# Mutating a minibinder against a VOC domain-containing protein

The target was a VOC domain-containing protein from Pseudomonadota, or possibly one domain of it, and the binder was a 75-residue miniprotein.

Target sequence: MKNAISWVEIPSTQLEQAQAFYQAVLNCSLRREPMGPSEGAVFPYEGEGVGGALIAGPTASAPGAGGVLVYLDASPSLDAALARVIQAGGSIALPRQALPPGMGFFAHIVDLDGNRVGLHALA

Starting design: GRLERIRAFAEEHATDVEPASPNALKHVNEDGYEVVLLSEEDPDGLVVIRILDPELGRAIVYTVPKKAWDAFEAQ

The two are predicted to dock like this:
């Protein structure tokens, strides 16, 4: 298997605000898509890269700090992404941690829905 | 008081200043600010301070060097 995951979903009860939050934090544009009876805001991915979405509606899980922890790509700079978390109204649950040399840095944030989410970047 | 000293410090030392989303207001304390360390053990790290601006109805977010913050705290 090439990847341990093939898709990621982050639940939200306030999709417009959640979309704006992650667009600011990751400096990217998400695309709104229907997802069955629910609606998603899809993270950008290219080619055979692994994608994901913010999801709101009857098929979404409940937002919260427990359970699975996903790490989103905060390239090129973790500190810049963390500053944007604070600007966008989120908080930091675990401040920046160094990984072994060459593996970068990570942190945990809390988004507007109360989800605990990891961020990773090589710088 | 403390808010005015923190605002003066933040205005003097910030390397970046941005208005925050309205969603950030819930994080300022009753004194009108919040201090967030982006790392705990990096002396070259950054500190982010959210300070309420009553005229804007929003917080202003100041990014400052951790070295400057540590010196301010030591007073």
């Amino acid at each position: 298997m090439k990847n341990a995951i093939s898709w990621v979903e982050i639940p939200s009860t306030q999709l417009e605000q959640a979309q704006a939050f992650y667009q600011a934090v990751l400096n990217c544009s998400l695309r709104r898509e229907p997802m069955g009876p629910s609606e998603g805001a899809v993270f950008p991915y290219e080619g055979e890269g692994v994608g994901g979405a913010l999801i709101a509606g009857p098929t979404a899980s409940a937002p919260g700090a427990g359970g699975v922890l996903v790490y989103l790509d905060a390239s090129p700079s973790l500190d810049a992404a963390l500053a944007r978390v604070i600007q966008a109204g989120g908080s930091i649950a675990l401040p920046r941690q160094a990984l072994p040399p060459g593996m970068g840095f990570f942190a945990h944030i809390v988004d507007l829905d109360g989800n605990r989410v990891g961020l990773h970047a090589l710088a | 008081g403390r808010l005015e000293r923190i605002r003066a410090f933040a205005e003097e030392h910030a390397t970046d200043v941005e208005p925050a989303s309205p969603n950030a207001l819930k994080h300022v304390n009753e004194d009108g600010y919040e201090v967030v360390l982006l790392s705990e053990e990096d002396p070259d790290g950054l500190v982010v301070i959210r300070i309420l601006d009553p005229e804007l109805g929003r917080a202003i977010v100041y990014t400052v060097p951790k070295k400057a913050w540590d010196a301010f705290e030591a007073q």

All structures and binding effects described here were predicted by computation, and none was measured.

The starting design laid its sheet against a target helix, with binder V36, L46, V48 and V61 covering target D79, A83, I86, Q87 and nearby I92. At the end of that helix, binder S21, H27 and R50 hydrogen-bonded to the target backbone. On the other side, binder L38 paired its backbone with that of target R96, whose side chain formed a salt bridge with binder D42. Each variant was built on the best design up to that point, the working design.

## 1. D16L+L37P+E40D+L46V

Introducing D16L+L37P+E40D+L46V gave a steep decline in predicted binding. Binder E40 and L46 had rested against target P95 and D79, while D16 and L37 only grazed the target. The variant could not be placed reliably, leaving no new contacts to explain the loss. The starting design was kept.

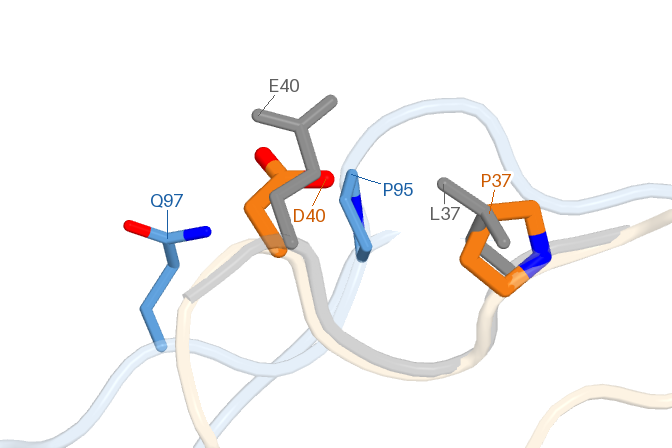
E40D and L37P near target P95 and Q97, with old side chains in gray, new ones in orange and target residues in blue. Here and below, any dashes link polar atoms that lie close in one sampled model; the description keeps to bonds found in a majority of the models.

## 2. E18Q+W69F

With E18Q+W69F in place, modelled binding stayed about level. Binder Q18 lay against target Q87 as the glutamate had, suggesting that this contact did not need a charge. Neither aromatic at binder position 69 made lasting contact with the target. The pair was not adopted.

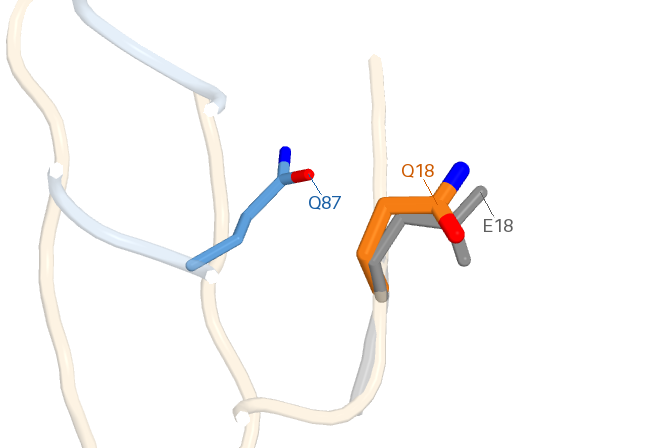
E18Q beside target Q87.

## 3. A24H+H27Q

The binder with A24H+H27Q was predicted to be far weaker than the working design and was dropped. Binder A24 had skimmed target I86, Q87 and G89, and binder H27 had hydrogen-bonded to the backbone of target G89. No dependable pose emerged. A histidine may have been too bulky at position 24, or glutamine a poor substitute at 27.

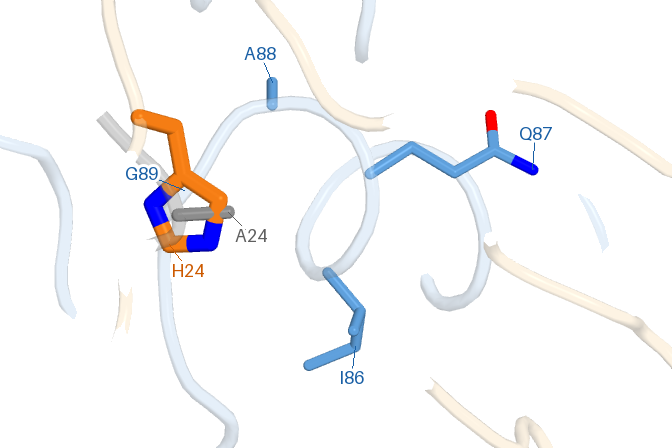
A24H with target I86, Q87, A88 and G89.

## 4. L37P+A59P

Our calculations indicated that L37P+A59P favored complex formation, and both mutations entered the working design. Binder position 37 brushed target P95 before and after, and position 59 stayed off the interface, so the contacts did not explain the gain. Proline restricts the backbone and may have stiffened a useful conformation. L37P had also been in variant 1, so it was evidently not harmful in every setting.

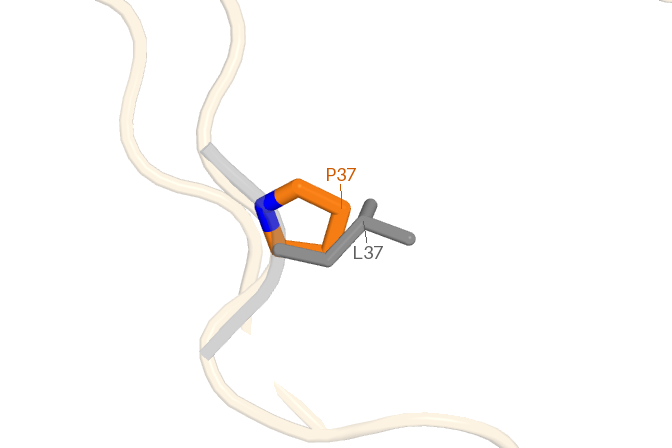
L37P, with no target residue near enough to be drawn.

## 5. E34Q

Introducing E34Q improved predicted binding, and it was carried forward. Neither side chain at this binder strand position touched the target consistently. Removing a negative charge may have helped longer-range electrostatics, but no direct contact accounted for the result.

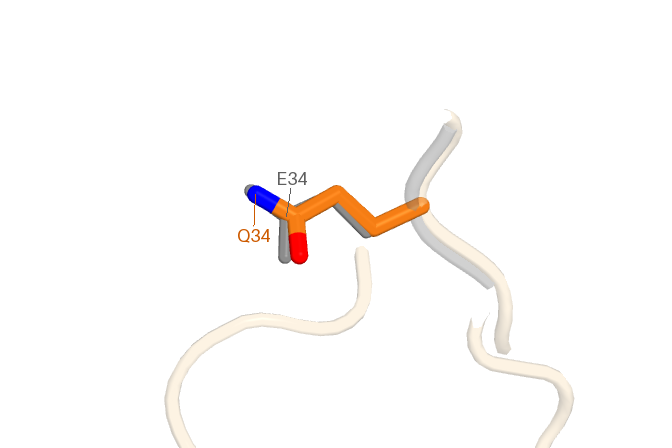
E34Q, with no target residue within drawing range.

## 6. V36Y+P37L+L38W+R50S

With V36Y+P37L+L38W+R50S in place, computed binding fell sharply, and the working design stood. Binder W38 spread over target L82, A83, I86, I92 and R96 and hydrogen-bonded to target D79, but lacked the leucine's backbone bond to R96. Binder Y36 lost target I92, while binder L37 and S50 made no lasting contact. Binder H27 also let go of target G89, although new hydrogen bonds appeared elsewhere. The large aromatics may have pushed the binder out of its seat.

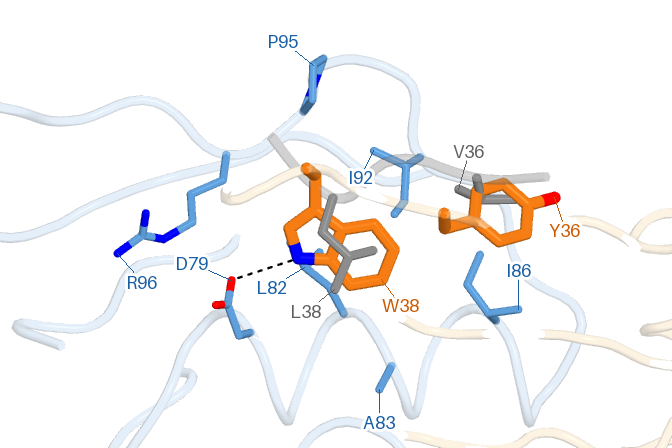
L38W and V36Y among target D79, L82, A83, I86, I92, P95 and R96.

## 7. I6L+E41N+V48A+R50V

The binder with I6L+E41N+V48A+R50V was predicted to be stronger and became the working design. Binder A48 kept target I86 but gave up the valine's contact with target A83. Binder V50 only grazed I86, without the arginine's hydrogen bonds to the target backbone at I86 and G90. Binder positions 6 and 41 remained off the interface.

Nearby, binder L38 shifted from target D79 to A83, and binder E40 traded contact with target P95 for a hydrogen bond to target Q97. Smaller side chains on the sheet may have let this loop settle better, though no single mutation could be credited.

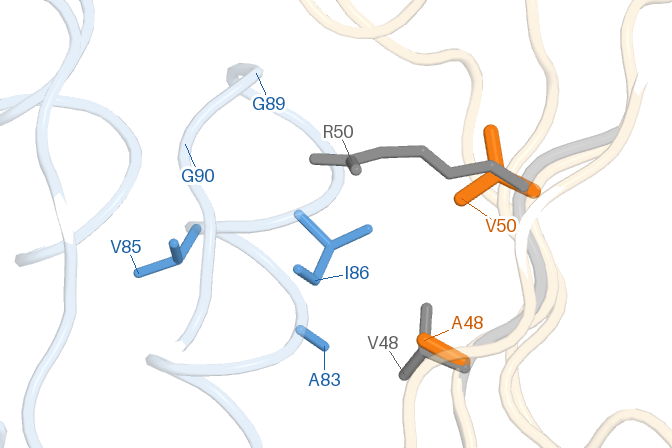
R50V and V48A facing target A83, V85, I86, G89 and G90.

## 8. E18S+N23Q

Our calculations indicated that E18S+N23Q was roughly neutral toward complex formation, and it was not retained. Binder S18 still met target Q87, and binder Q23 still met target L112. Both positions appeared to allow some variation in the length of a polar side chain.

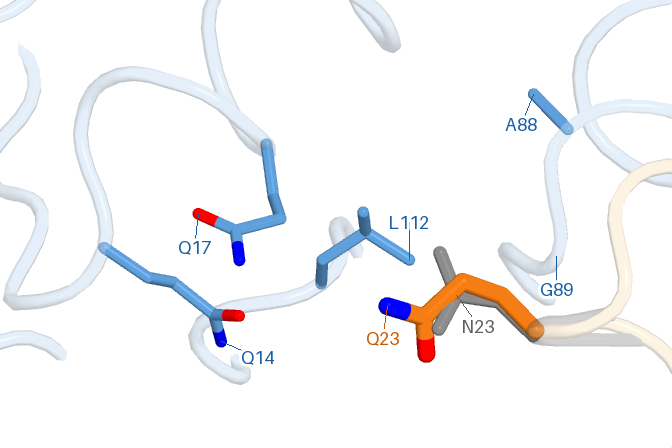
N23Q with target Q14, Q17, A88, G89 and L112.

## 9. E40D+A48P

Introducing E40D+A48P brought a large drop in predicted binding, so the pair was set aside. The shorter binder D40 lost the hydrogen bond to target Q97 and leaned on target P95 instead. Binder P48 still touched target I86, but binder V61 no longer did, and binder L38 slid from target A83 back to D79. Proline lacks an amide hydrogen and may have distorted this strand, though the aspartate's shorter reach could also have mattered.

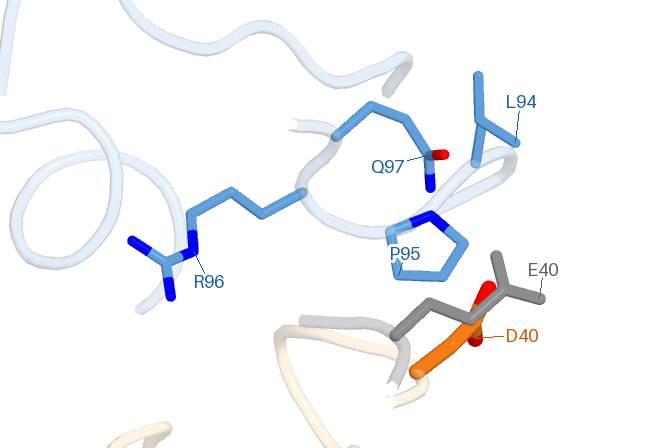
E40D alongside target L94, P95, R96 and Q97.

## 10. S21Q+S39N

With S21Q+S39N in place, modelled binding fell steeply, and neither mutation was kept. Binder Q21 preserved the backbone bond to target Q87, while binder N39 stayed against target R96 and added a hydrogen bond to target D79. Binder E40 picked up target P95, and binder N23 lost target L112. These modest changes did not readily explain so large a fall.

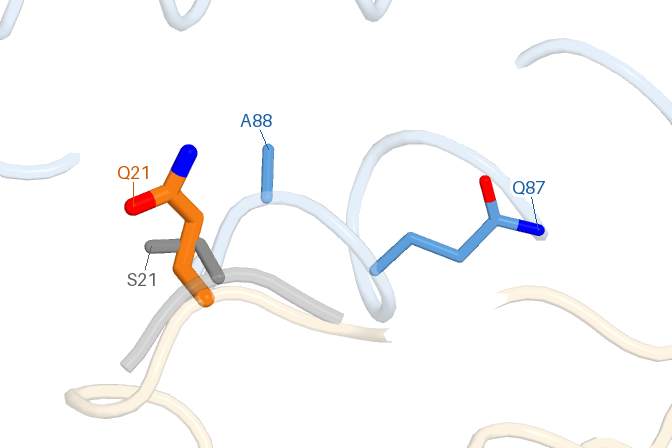
S21Q next to target Q87 and A88.

## 11. D16F+E18S

The binder with D16F+E18S was computed to be much weaker than the working design and was discarded. Binder position 16 still skimmed target Q87 and position 18 still rested on it, so the contacts offered no explanation. Because E18S had been tolerated in variant 8, suspicion fell on D16F, perhaps for leaving a hydrophobic ring exposed, but it was not tested alone.

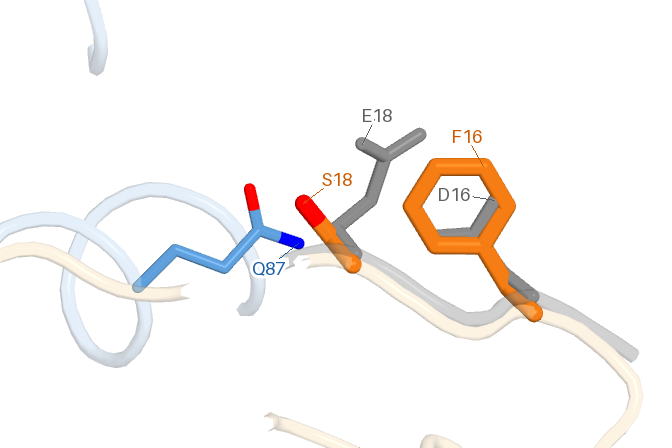
E18S and D16F around target Q87.

## 12. S21A+A24V+L38R+D42E

Our calculations indicated that S21A+A24V+L38R+D42E strongly disfavored complex formation, leaving the working design unchanged. Binder L38 had nestled against target L82 and A83, and binder D42 had paired with target R96, while binder S21 and A24 sat by the end of the target helix. The variant had no trustworthy pose. Putting arginine into a nonpolar patch was one plausible cause among several.

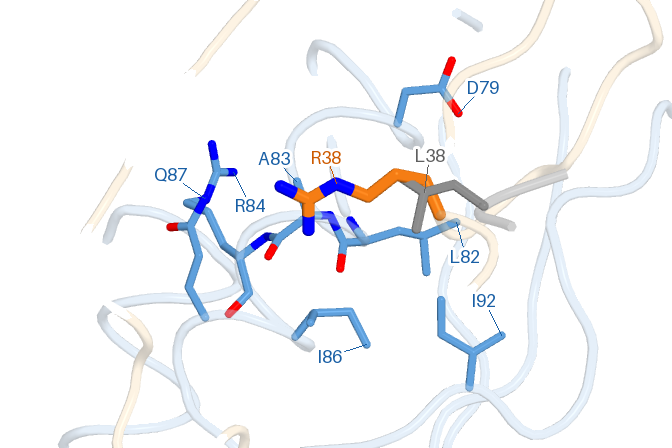
L38R, with the variant laid onto the earlier design's pose, among target D79, L82, A83, R84, I86, Q87 and I92.

## 13. N23S+L38W+S39F+D42Y

Introducing N23S+L38W+S39F+D42Y caused a severe decline in predicted binding, and the set was rejected. Binder N23 had touched target L112, and binder L38, S39 and D42 had all engaged target R96. No convincing complex was found. The mutations removed the salt bridge's acid and loaded a short loop with aromatics, either of which could have spoiled the fit.

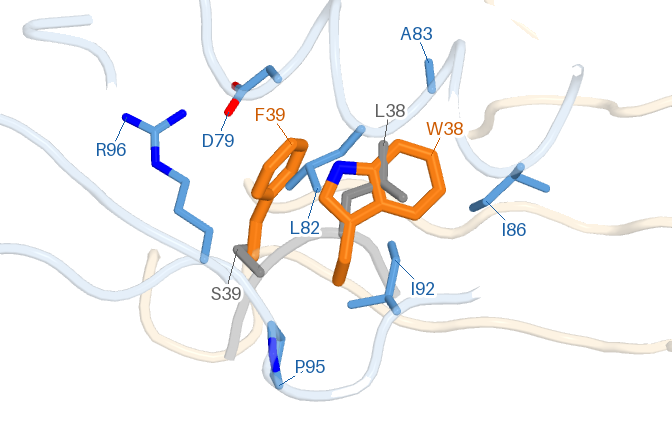
L38W and S39F with target D79, L82, A83, I86, I92, P95 and R96.

## 14. L38K+A48L

With L38K+A48L in place, computed binding dropped far below that of the working design, which was kept. Binder K38 held the backbone bond to target R96 but left target L82 and A83 to hydrogen-bond to the backbone of target D79. Binder L48 reached target A83 as well as I86, while binder L46 and V61 lost target D79 and I86, respectively. Lost hydrophobic contact at 38 and crowding at 48 were both reasonable readings.

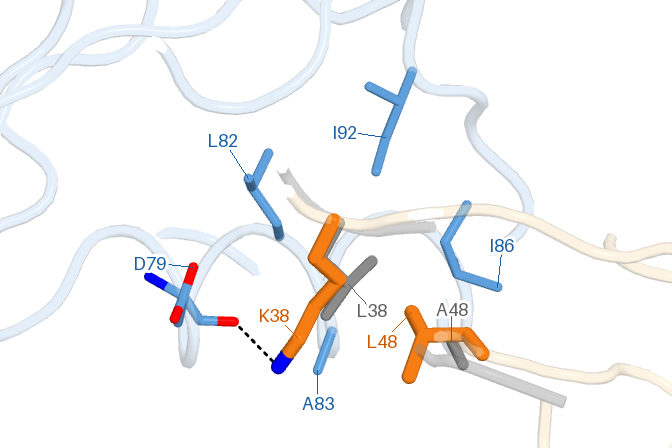
L38K and A48L opposite target D79, L82, A83, I86 and I92.

## 15. V36L

The binder with V36L alone was predicted to be far weaker and was not taken forward. Binder V36 had bridged target I86 and I92, whereas leucine reached only I86. Binder H27 lost its hydrogen bond to target G89, and new bonds from binder D16 and K26 to target Q87 and G89 did not compensate. Since both side chains are hydrophobic, the difference probably lay in shape, with compact, β-branched valine suiting both the strand and the space.

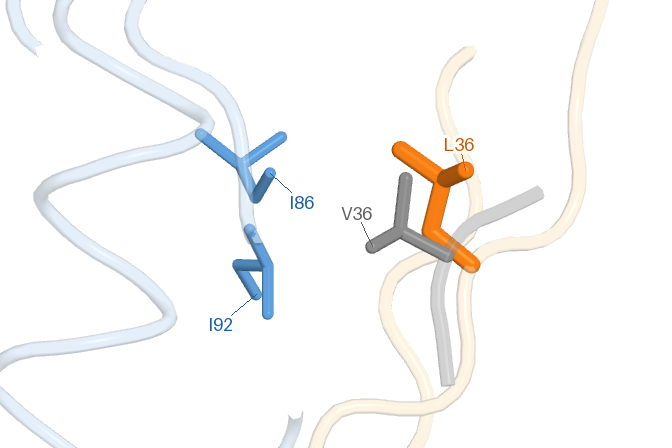
V36L beside target I86 and I92.

## 16. P19Y+A20Q+S21T+H27S

Our calculations indicated that P19Y+A20Q+S21T+H27S heavily disfavored complex formation, so the working design remained. Binder Y19 and T21 kept the earlier contacts, and binder Q20 exchanged contact with target Q87 for a hydrogen bond to the backbone of target I86. Binder D16 gained a bond to target Q87, but binder S27 did not reach target G89, and binder N23 came off target L112. Loosening of this binder helix may have outweighed the new bonds.

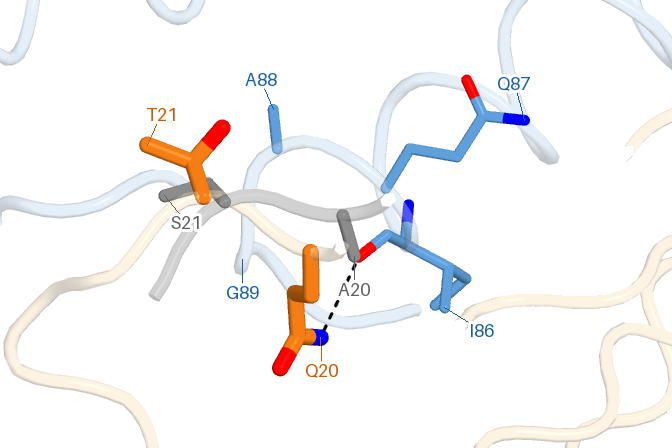
S21T and A20Q near target I86, Q87, A88 and G89.

## 17. V36Y

Introducing V36Y produced a large decline in predicted binding, and it was not adopted. Like leucine, binder Y36 kept target I86 but lost target I92. Binder A48 also came away from I86, although binder K26 and H27 gained bonds to the target backbone at G89 and G90. The ring was probably too large for the space that valine occupied.

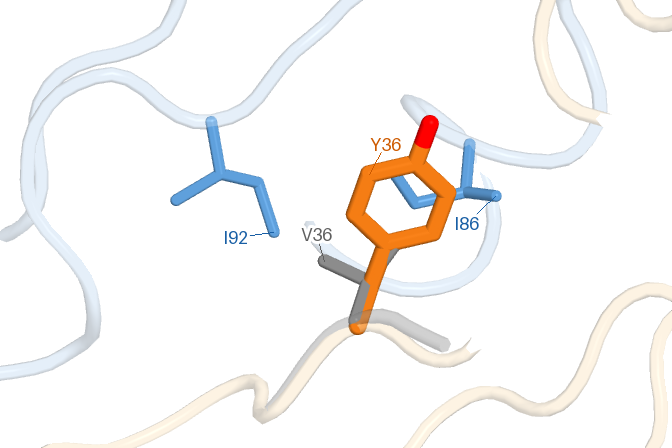
V36Y beside target I86 and I92.

## The final design and what the target wants

The best design overall was variant 7, carrying I6L+E34Q+L37P+E41N+V48A+R50V+A59P relative to the start, and it was predicted to bind far better than the starting design.

Final design: GRLERLRAFAEEHATDVEPASPNALKHVNEDGYQVVPLSENDPDGLVAIVILDPELGRPIVYTVPKKAWDAFEAQ

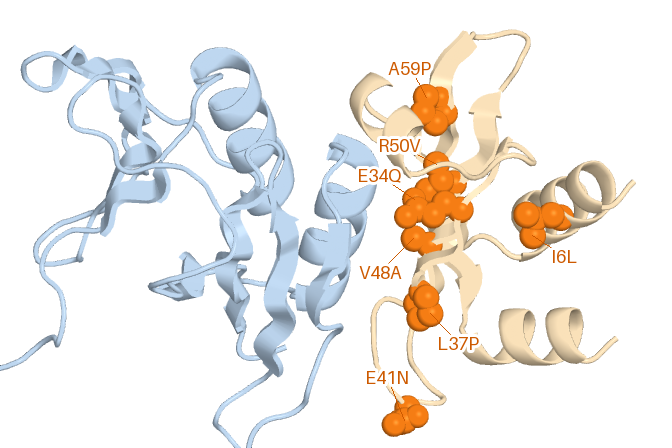
The whole final complex, with the target in pale blue, the binder in pale orange and side chains that differ from the start as orange spheres.

The predictions favored compact nonpolar side chains over target L82, A83, I86 and I92. The clearest case was binder V36, where leucine and tyrosine were each very costly alone. Leucine was preferred at binder position 38, although its replacements always came with other mutations. Alanine at 48 and valine at 50 belonged to an improving set, and binder V61 helped cover target I86.

Around that core, the confidently modelled interface used backbone pairing from binder S21 to target Q87 and from binder L38 to target R96. It also used a histidine at binder position 27 to bond to the backbone of target G89, a glutamate at 40 to reach target Q97 and an aspartate at 42 to pair with target R96. Binder positions 18 and 23 accepted other polar residues, and changes with little or no direct contact, E34Q and L37P+A59P, also helped.

The predictions argued against enlarging binder position 36 and, less directly, against aromatic or charged residues at 38, proline or leucine at 48, hydrophobic residues at 16, and replacing S21, H27, S39, E40 or D42. Several much poorer variants gained hydrogen bonds, so the models appeared to reward a close nonpolar fit more than extra polar contacts.